Q: The target is a NIPSNAP family protein from the Terrabacteria group, or possibly one domain of it, and the binder is a nanobody.

Target: MVYLVDSILVDPADASRYLELLETIYVPGAAKRGLTLVACWHTPEDLGEDVTVTAIWSFSDFAEWNEIRRKAVLDPAWHEWVEQATPLRKGGTRRFYYPASFSPLR

Starting nanobody: QVQLVESGGGLVQAGGSLRLSCAASGFPLGGYNTYWYRQAPGKEREWVAAILSFGLLTEYADSVKGRFTISRDNAKNTVYLQMNSLKPEDTAVYYCYVDVSLWYWGQGTQVTVSA

A model of the two together, with the target as the first chain:
Amino acid sequence: MVYLVDSILVDPADASRYLELLETIYVPGAAKRGLTLVACWHTPEDLGEDVTVTAIWSFSDFAEWNEIRRKAVLDPAWHEWVEQATPLRKGGTRRFYYPASFSPLR
Amino acid sequence: QVQLVESGGGLVQAGGSLRLSCAASGFPLGGYNTYWYRQAPGKEREWVAAILSFGLLTEYADSVKGRFTISRDNAKNTVYLQMNSLKPEDTAVYYCYVDVSLWYWGQGTQVTVSA
């Protein structure tokens, strides 16, 4: 099992919109492509700093990941996500993880 | 500092060819997926081609399949779009986009295809 962690910075004023786009566009499209949502969290909006939105996904291996990405690029909804979400991002990372043997999620 | 710069646009007669470049600085393109989009006057931006960093996978929109080829030169940190058999309907501003760590658009390069 491979895990993918997105950590995205947005202005506090944009956090609700970004989460709405995730919920309505990205999450349904990701499920259709075989990308499993494990968790989606965000930092508190009222700390006087940018909000970090963290999404954790899973898939079986990198062969599956390549197929998930091929399906994404062929999906008009994914391109709509790109167009609407990109202007809201101030920064972020996307990283792949393997679970440690003691992790509850393996 | 991350930058994406498109170049290689211009005026060309129908049936002609152009090669667009998307040069990156501040990060290596080889670690990221790169996409070409285009926007014609009065229309929404549409996806054209993609090169995916895992497994050298390439994909194309139906309207350009067989005519356009996306490629990457990691030594030059540049993605290319070879456009052959150009049609007037290919007239647009062409943008590159990178989606992995810092999602960036380039400024765009104009392609005009005359009849």

How does this design sit on the target?

A: All structures and outcomes here come from computational predictions of the interface, not from measurements. Numbering runs sequentially along each chain, without an antibody scheme.

The nanobody lies mostly against helices. Its Y35 hydrogen-bonds to target R69, D99 forms a salt bridge with that arginine, and L52 rests against it. Binder W47, A50, L57 and E59 together cover target R70, V73 and L74. Framework Y37 and R45 meet target H79 and E83, respectively, while binder Y97 and W105 lie on target V82 and T86. In CDR3, W103 reaches the target's strands.

Q: What does F54G + W103G do?

A: Binder F54, in CDR2, has no stable contact, while W103 lies against target I8, R89 and G92. The variant underperforms the parent, meaning the best design so far, in silico. G103 only grazes R89, and although binder L102 picks up I8 and R89, Y35 loses its hydrogen bond to target R69. Removing the indole may be the cost, but either glycine could also loosen its loop.

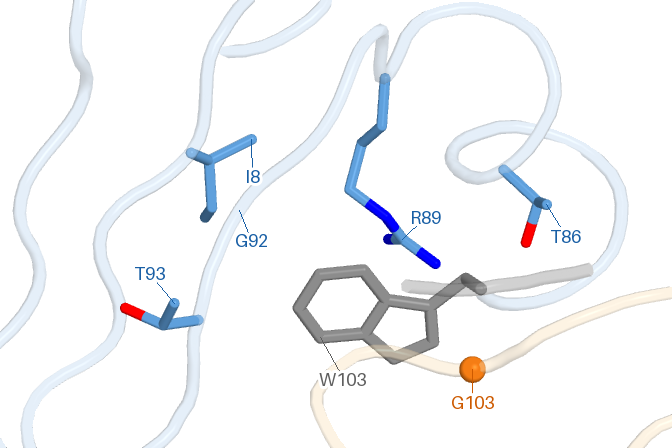
W103G is shown with the old side chain in gray, the new residue in orange, and target I8, T86, R89, G92 and T93 in blue. Only one of the repeated predictions is pictured each time, with dashes for its possible hydrogen bonds; the text follows the consensus of the predictions, so the two can differ.

Q: What about G30S?

A: G30, in CDR1, makes no lasting contact with the target. In silico, the variant is about level with the parent and is not kept. Serine finds no partner either, which probably explains the indifference.

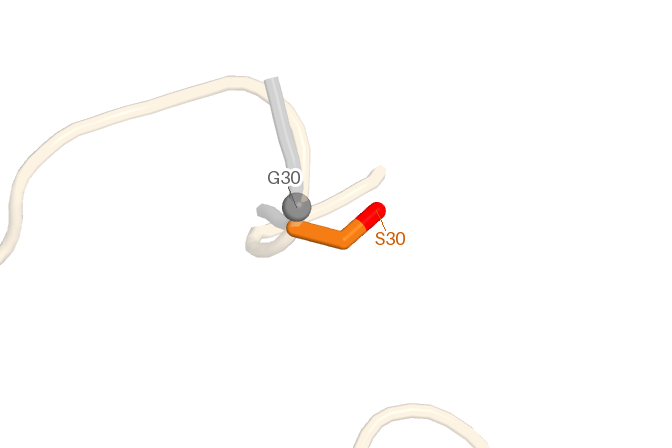
G30S is shown with no target residue near enough to draw.

Q: And L57E + S101N?

A: Binder L57 leans on target R70, and S101 brushes target G92, T93 and R94. This pair underperforms in silico. E57 adds a salt bridge to R70, N101 settles against T93, and binder F54 and D99 gain contacts too, so the contacts do not explain the decline.

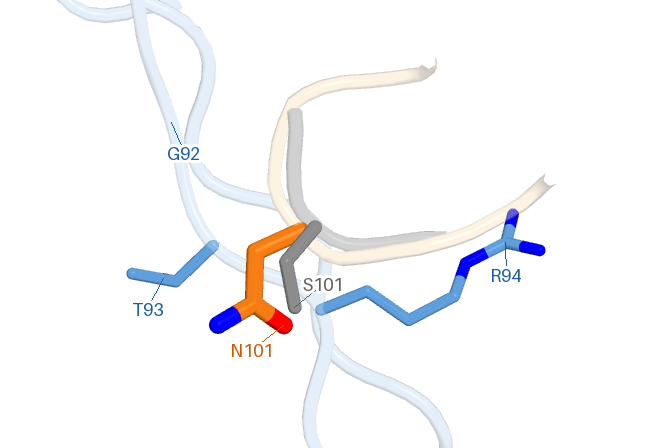
S101N appears beside target G92, T93 and R94.

Q: How does E59Y + W103Y fare?

A: Binder E59 lies across target R70, V73 and L74, and W103 against target I8, R89 and G92. The variant underperforms by a wide margin in silico. No reliable pose emerges, so there are no new contacts to read, and neither tyrosine can be singled out.

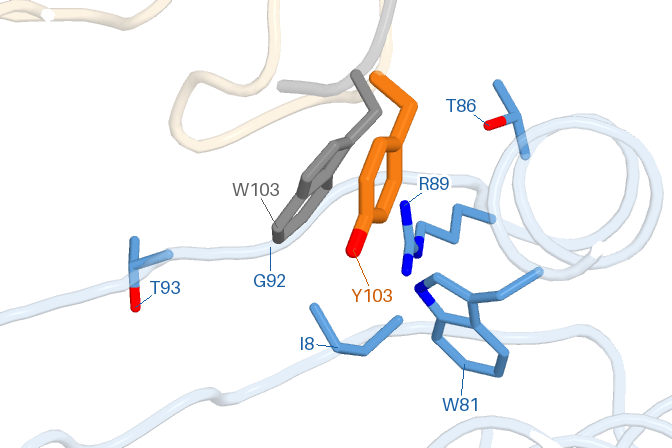
W103Y, overlaid on the parent's pose, is shown with target I8, W81, T86, R89, G92 and T93.

Q: What happens with E59W + V100Y?

A: Besides E59 on that helical patch, this changes V100, a CDR3 residue just reaching target R94. It heavily underperforms the parent in silico and cannot be placed with confidence. Replacing E59 is the common thread with the previous variant, though Y100 may contribute.

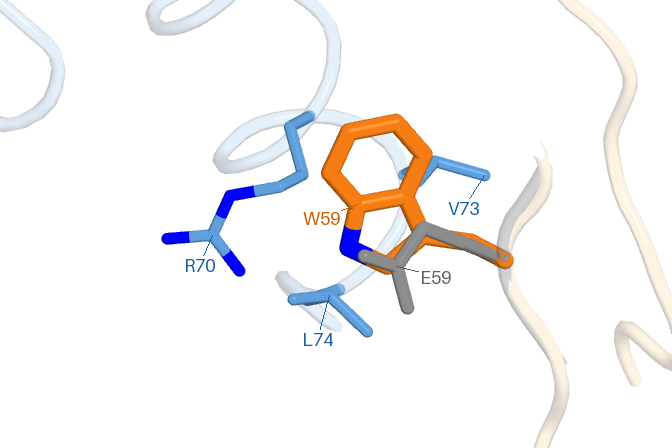
E59W, overlaid on the parent's pose, is shown with target R70, V73 and L74.

Q: What does N33D do?

A: N33, in CDR1, only skims target R69. The variant outperforms the parent in silico and takes its place. D33 forms a salt bridge with R69. Aspartate is about the size of asparagine but negatively charged, so it likely turns a glancing contact into a useful one without needing more room.

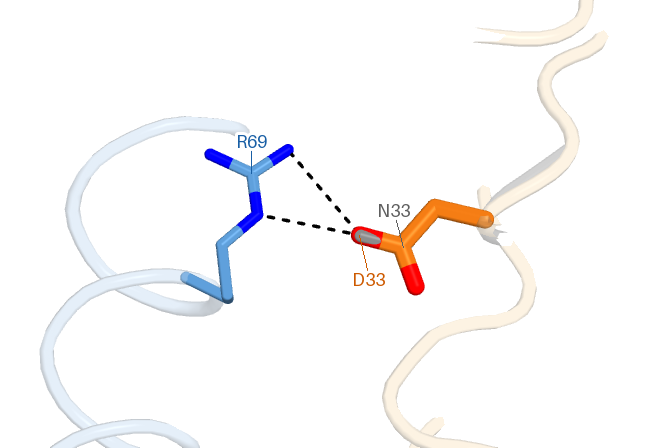
N33D appears next to target R69.

Q: With D33 in place, what about V100T + L102V?

A: Binder V100 now rests on target R94, and L102 has no regular partner. In silico, the pair underperforms. T100 merely grazes target R89, and V102 meets target G91. Binder W103 trades target I8 and G92 for T86, while Y97 loses its hydrogen bond to T86. This suggests that CDR3 shifts to a poorer fit.

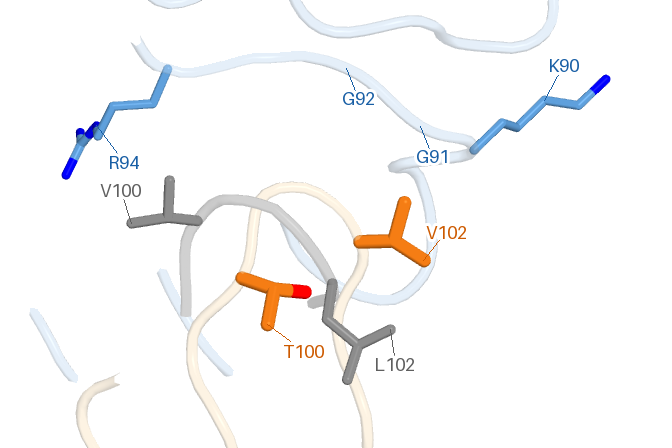
V100T + L102V is shown with target K90, G91, G92 and R94.

Q: And E59R + Y97R?

A: Binder E59 spans target R70, V73 and L74, while Y97 covers target V82 and hydrogen-bonds to T86. The variant severely underperforms in silico, and its pose is uncertain. An arginine beside target R70 may be repelled, and losing the tyrosine ring could hurt as well.

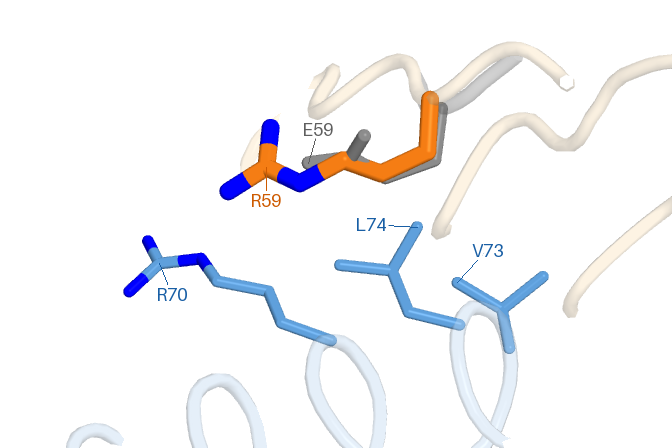
E59R appears with target R70, V73 and L74.

Q: What does L102V do alone?

A: Binder L102 has no persistent contact to lose. Its replacement underperforms the parent in silico. V102 again touches target G91, W103 leaves target I8 and G92, and the hydrogen bond from Y97 to target T86 goes. This edit therefore suffices for those losses, perhaps because valine, branching close to the backbone, reshapes the loop.

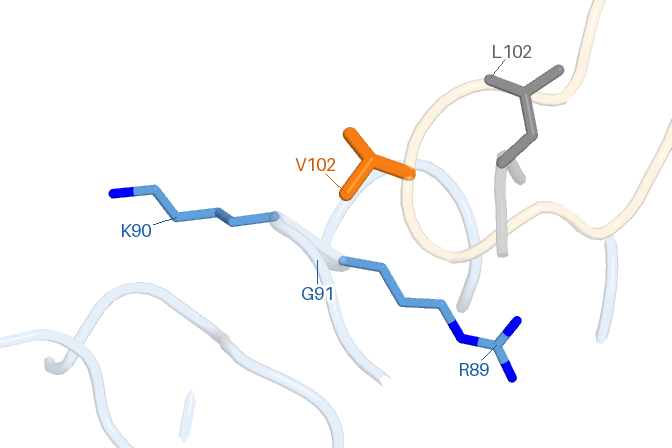
L102V is shown with target R89, K90 and G91, with the parent overlaid on the variant's pose.

Q: How about Y35V + V100W?

A: Binder Y35 hydrogen-bonds to target R69 and touches V73 and W78, while V100 sits on target R94. In silico, this variant outperforms the parent, and both edits carry forward. V35 keeps only W78, whereas W100 spreads over target D6, I8 and R94. The broad indole plausibly suits the strand surface, outweighing lost contacts that include E59's with target L74 and W103's with target G92. Neither edit is tested alone, so the credit cannot be divided.

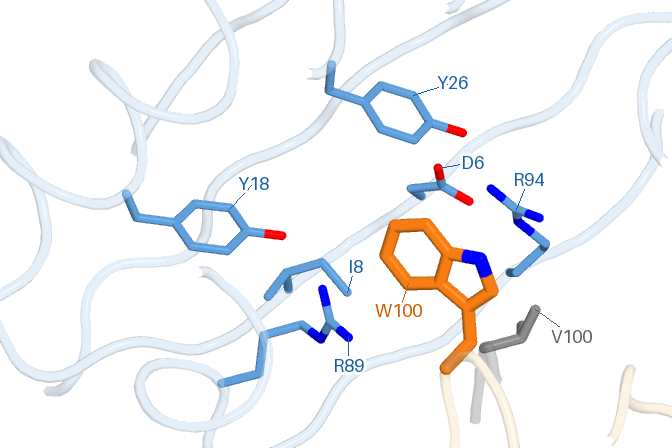
V100W is shown among target D6, I8, Y18, Y26, R89 and R94.

Q: What comes of A50L + F54D?

A: Binder A50 touches target V73, and in this parent F54 lies against target F96. The variant underperforms sharply in silico. L50 stays on V73, but D54 hardly reaches target N66. Target R69 gains a hydrogen bond from binder S53 and loses its salt bridge with D99. Losing that bridge and the aromatic pairing probably hurts, and leucine's bulk may add strain.

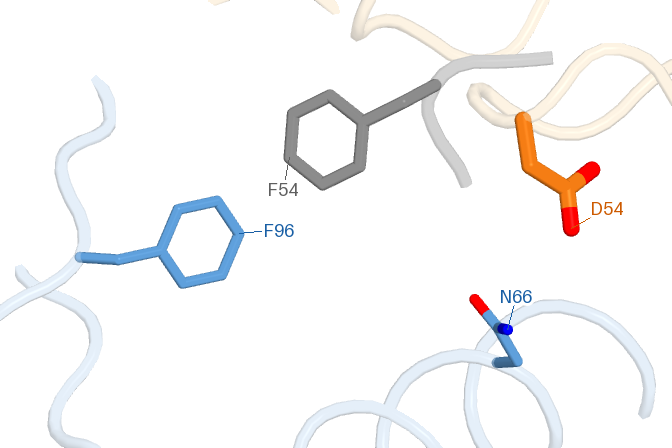
F54D appears with target N66 and F96.

Q: And F54S by itself?

A: This removes the same ring from target F96. It underperforms in silico, though less steeply than the previous pair. S54 holds no contact, and target R69 again gains binder S53 while losing D99. The phenylalanine may help seat this parent, with effects beyond its own loop.

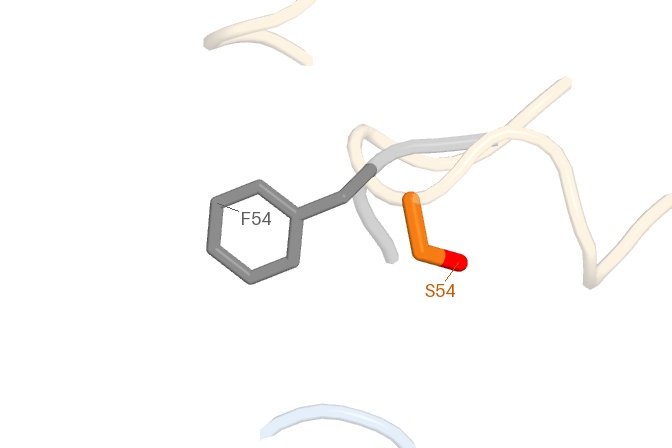
F54S is shown with the parent overlaid on the variant's pose and no target residue near enough to draw.

Q: What about W100E + W103A?

A: Binder W100 covers target D6, I8 and R94, and W103 rests on target R89. Variant and parent come out roughly even in silico, so the parent stays. E100 just brushes R89, and A103 meets target T86. Binder S101 now lies on target G92 and hydrogen-bonds to the T93 backbone, which may compensate. The tryptophans appear replaceable when the loop finds another hold.

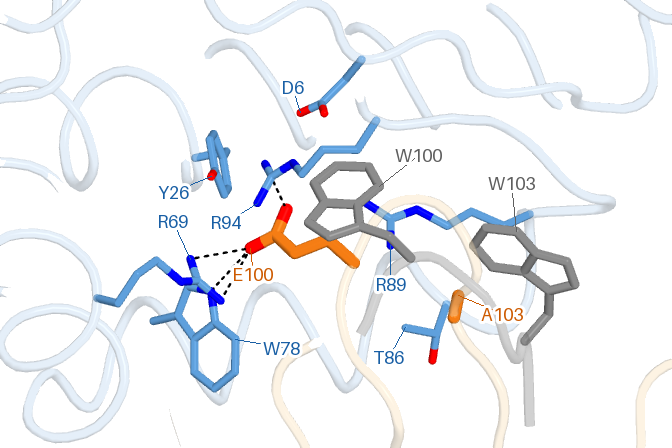
W100E + W103A is shown with target D6, Y26, R69, W78, T86, R89 and R94.

Q: How does F54V + E59Y do?

A: Binder F54 touches target F96, while E59 contacts target V73 and forms a salt bridge with R70. In silico, the variant greatly underperforms. V54 moves to target N66, and Y59 covers R70, V73 and L74 but cannot supply a negative charge. Binder L57 leaves R70, and D99 loses its bridge to target R69. The added packing seems a poor substitute for the charge pairs and aromatic contact.

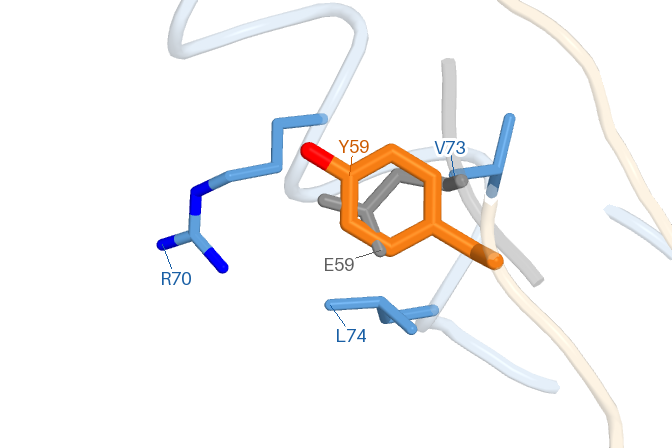
E59Y appears against target R70, V73 and L74.

Q: What does V35L + D99E change?

A: Binder V35 touches target W78, and D99 pairs with target R69. The result is about a tie in silico, leaving the parent in place. Both longer residues keep those roles, and E99 also reaches W78. Preserving the chemistry likely preserves the fit, while extra strand contacts from W100 and W103 bring no evident benefit.

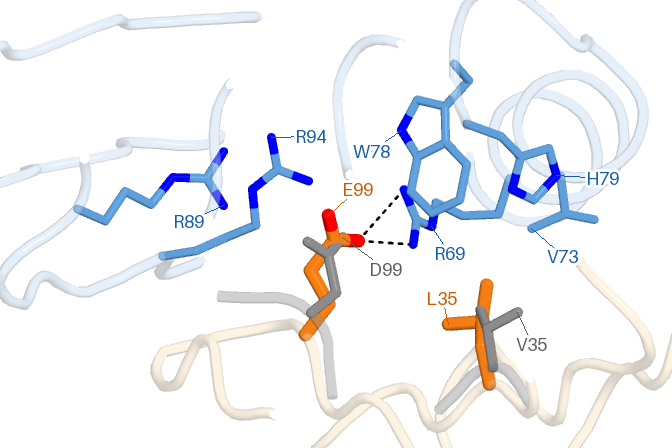
V35L + D99E is shown with target R69, V73, W78, H79, R89 and R94.

Q: And L52D + W103S?

A: Binder L52 lies against target R69 and V73, and W103 against target R89. This variant underperforms badly in silico. S103 hydrogen-bonds to R89 and touches target T86, but D52 finds no stable partner. Binder F54 also loses target F96, and D99 its bridge to R69. Since a small residue at 103 is tolerated in another pairing, losing the hydrophobic leucine is the likelier cause.

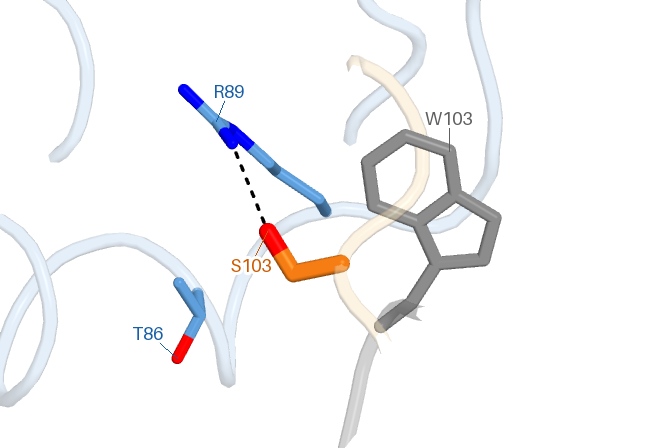
W103S is shown with target T86 and R89, with the parent overlaid on the variant's pose.

Q: What happens with G30S + S101A?

A: Neither G30 nor S101 holds a consistent contact in the parent. The variant outperforms it in silico, and both edits are kept. The new residues also lack stable contacts, but binder S53 gains packing against target N66, E59 against L74, and W100 against T93. The effect may be indirect, through loop shape. G30S alone makes little difference on the starting design, which points to alanine without isolating it.

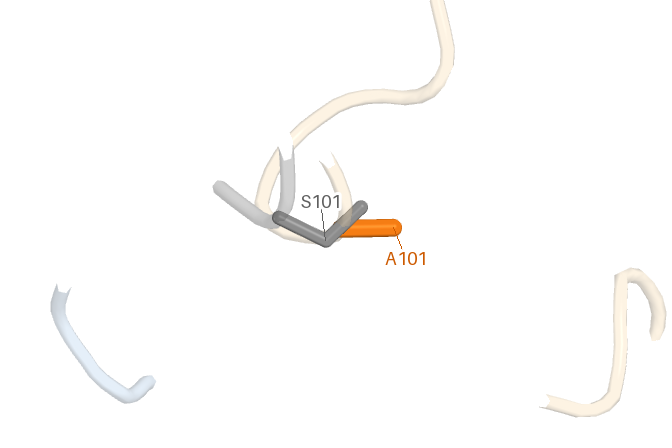
S101A is shown with no target residue close enough to draw.

Q: Which design is best overall?

A: The one carrying G30S + N33D + Y35V + V100W + S101A, which far outperforms the start in silico and has a confidently predicted interface.

Final nanobody: QVQLVESGGGLVQAGGSLRLSCAASGFPLSGYDTVWYRQAPGKEREWVAAILSFGLLTEYADSVKGRFTISRDNAKNTVYLQMNSLKPEDTAVYYCYVDWALWYWGQGTQVTVSA

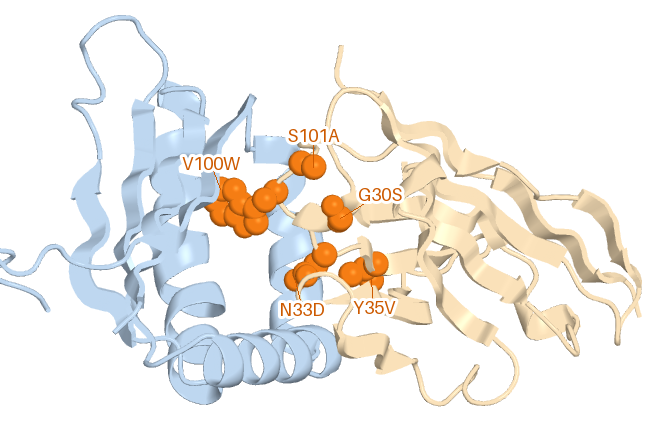
The whole final complex shows the target in pale blue, the binder in pale orange, and side chains that differ from the start as orange spheres.

Q: What does this target want from a binder?

A: The predictions favor acidic residues at binder 33 and 99 around target R69, with D33 the clearest single gain. Along the helices, they favor an aliphatic residue at 35 against target W78, and hydrophobic W47, A50 and L52 over target V73. Binder Y37, R45, Y97 and W105 complete that face at target H79, E83 and V82, though none is probed alone. On the strands, the best model spreads W100 and W103 around target I8 and R89 to R94, although a variant lacking both holds level.

The predictions also favor keeping E59 beside target R70: every variant replacing it fares far worse, albeit always with another edit. They disfavor valine at 102, serine at 54 and probably aspartate at 52. Binder F54 and L102 lack stable contacts in the final model, so even residues that look idle deserve caution, because they may position their neighbors.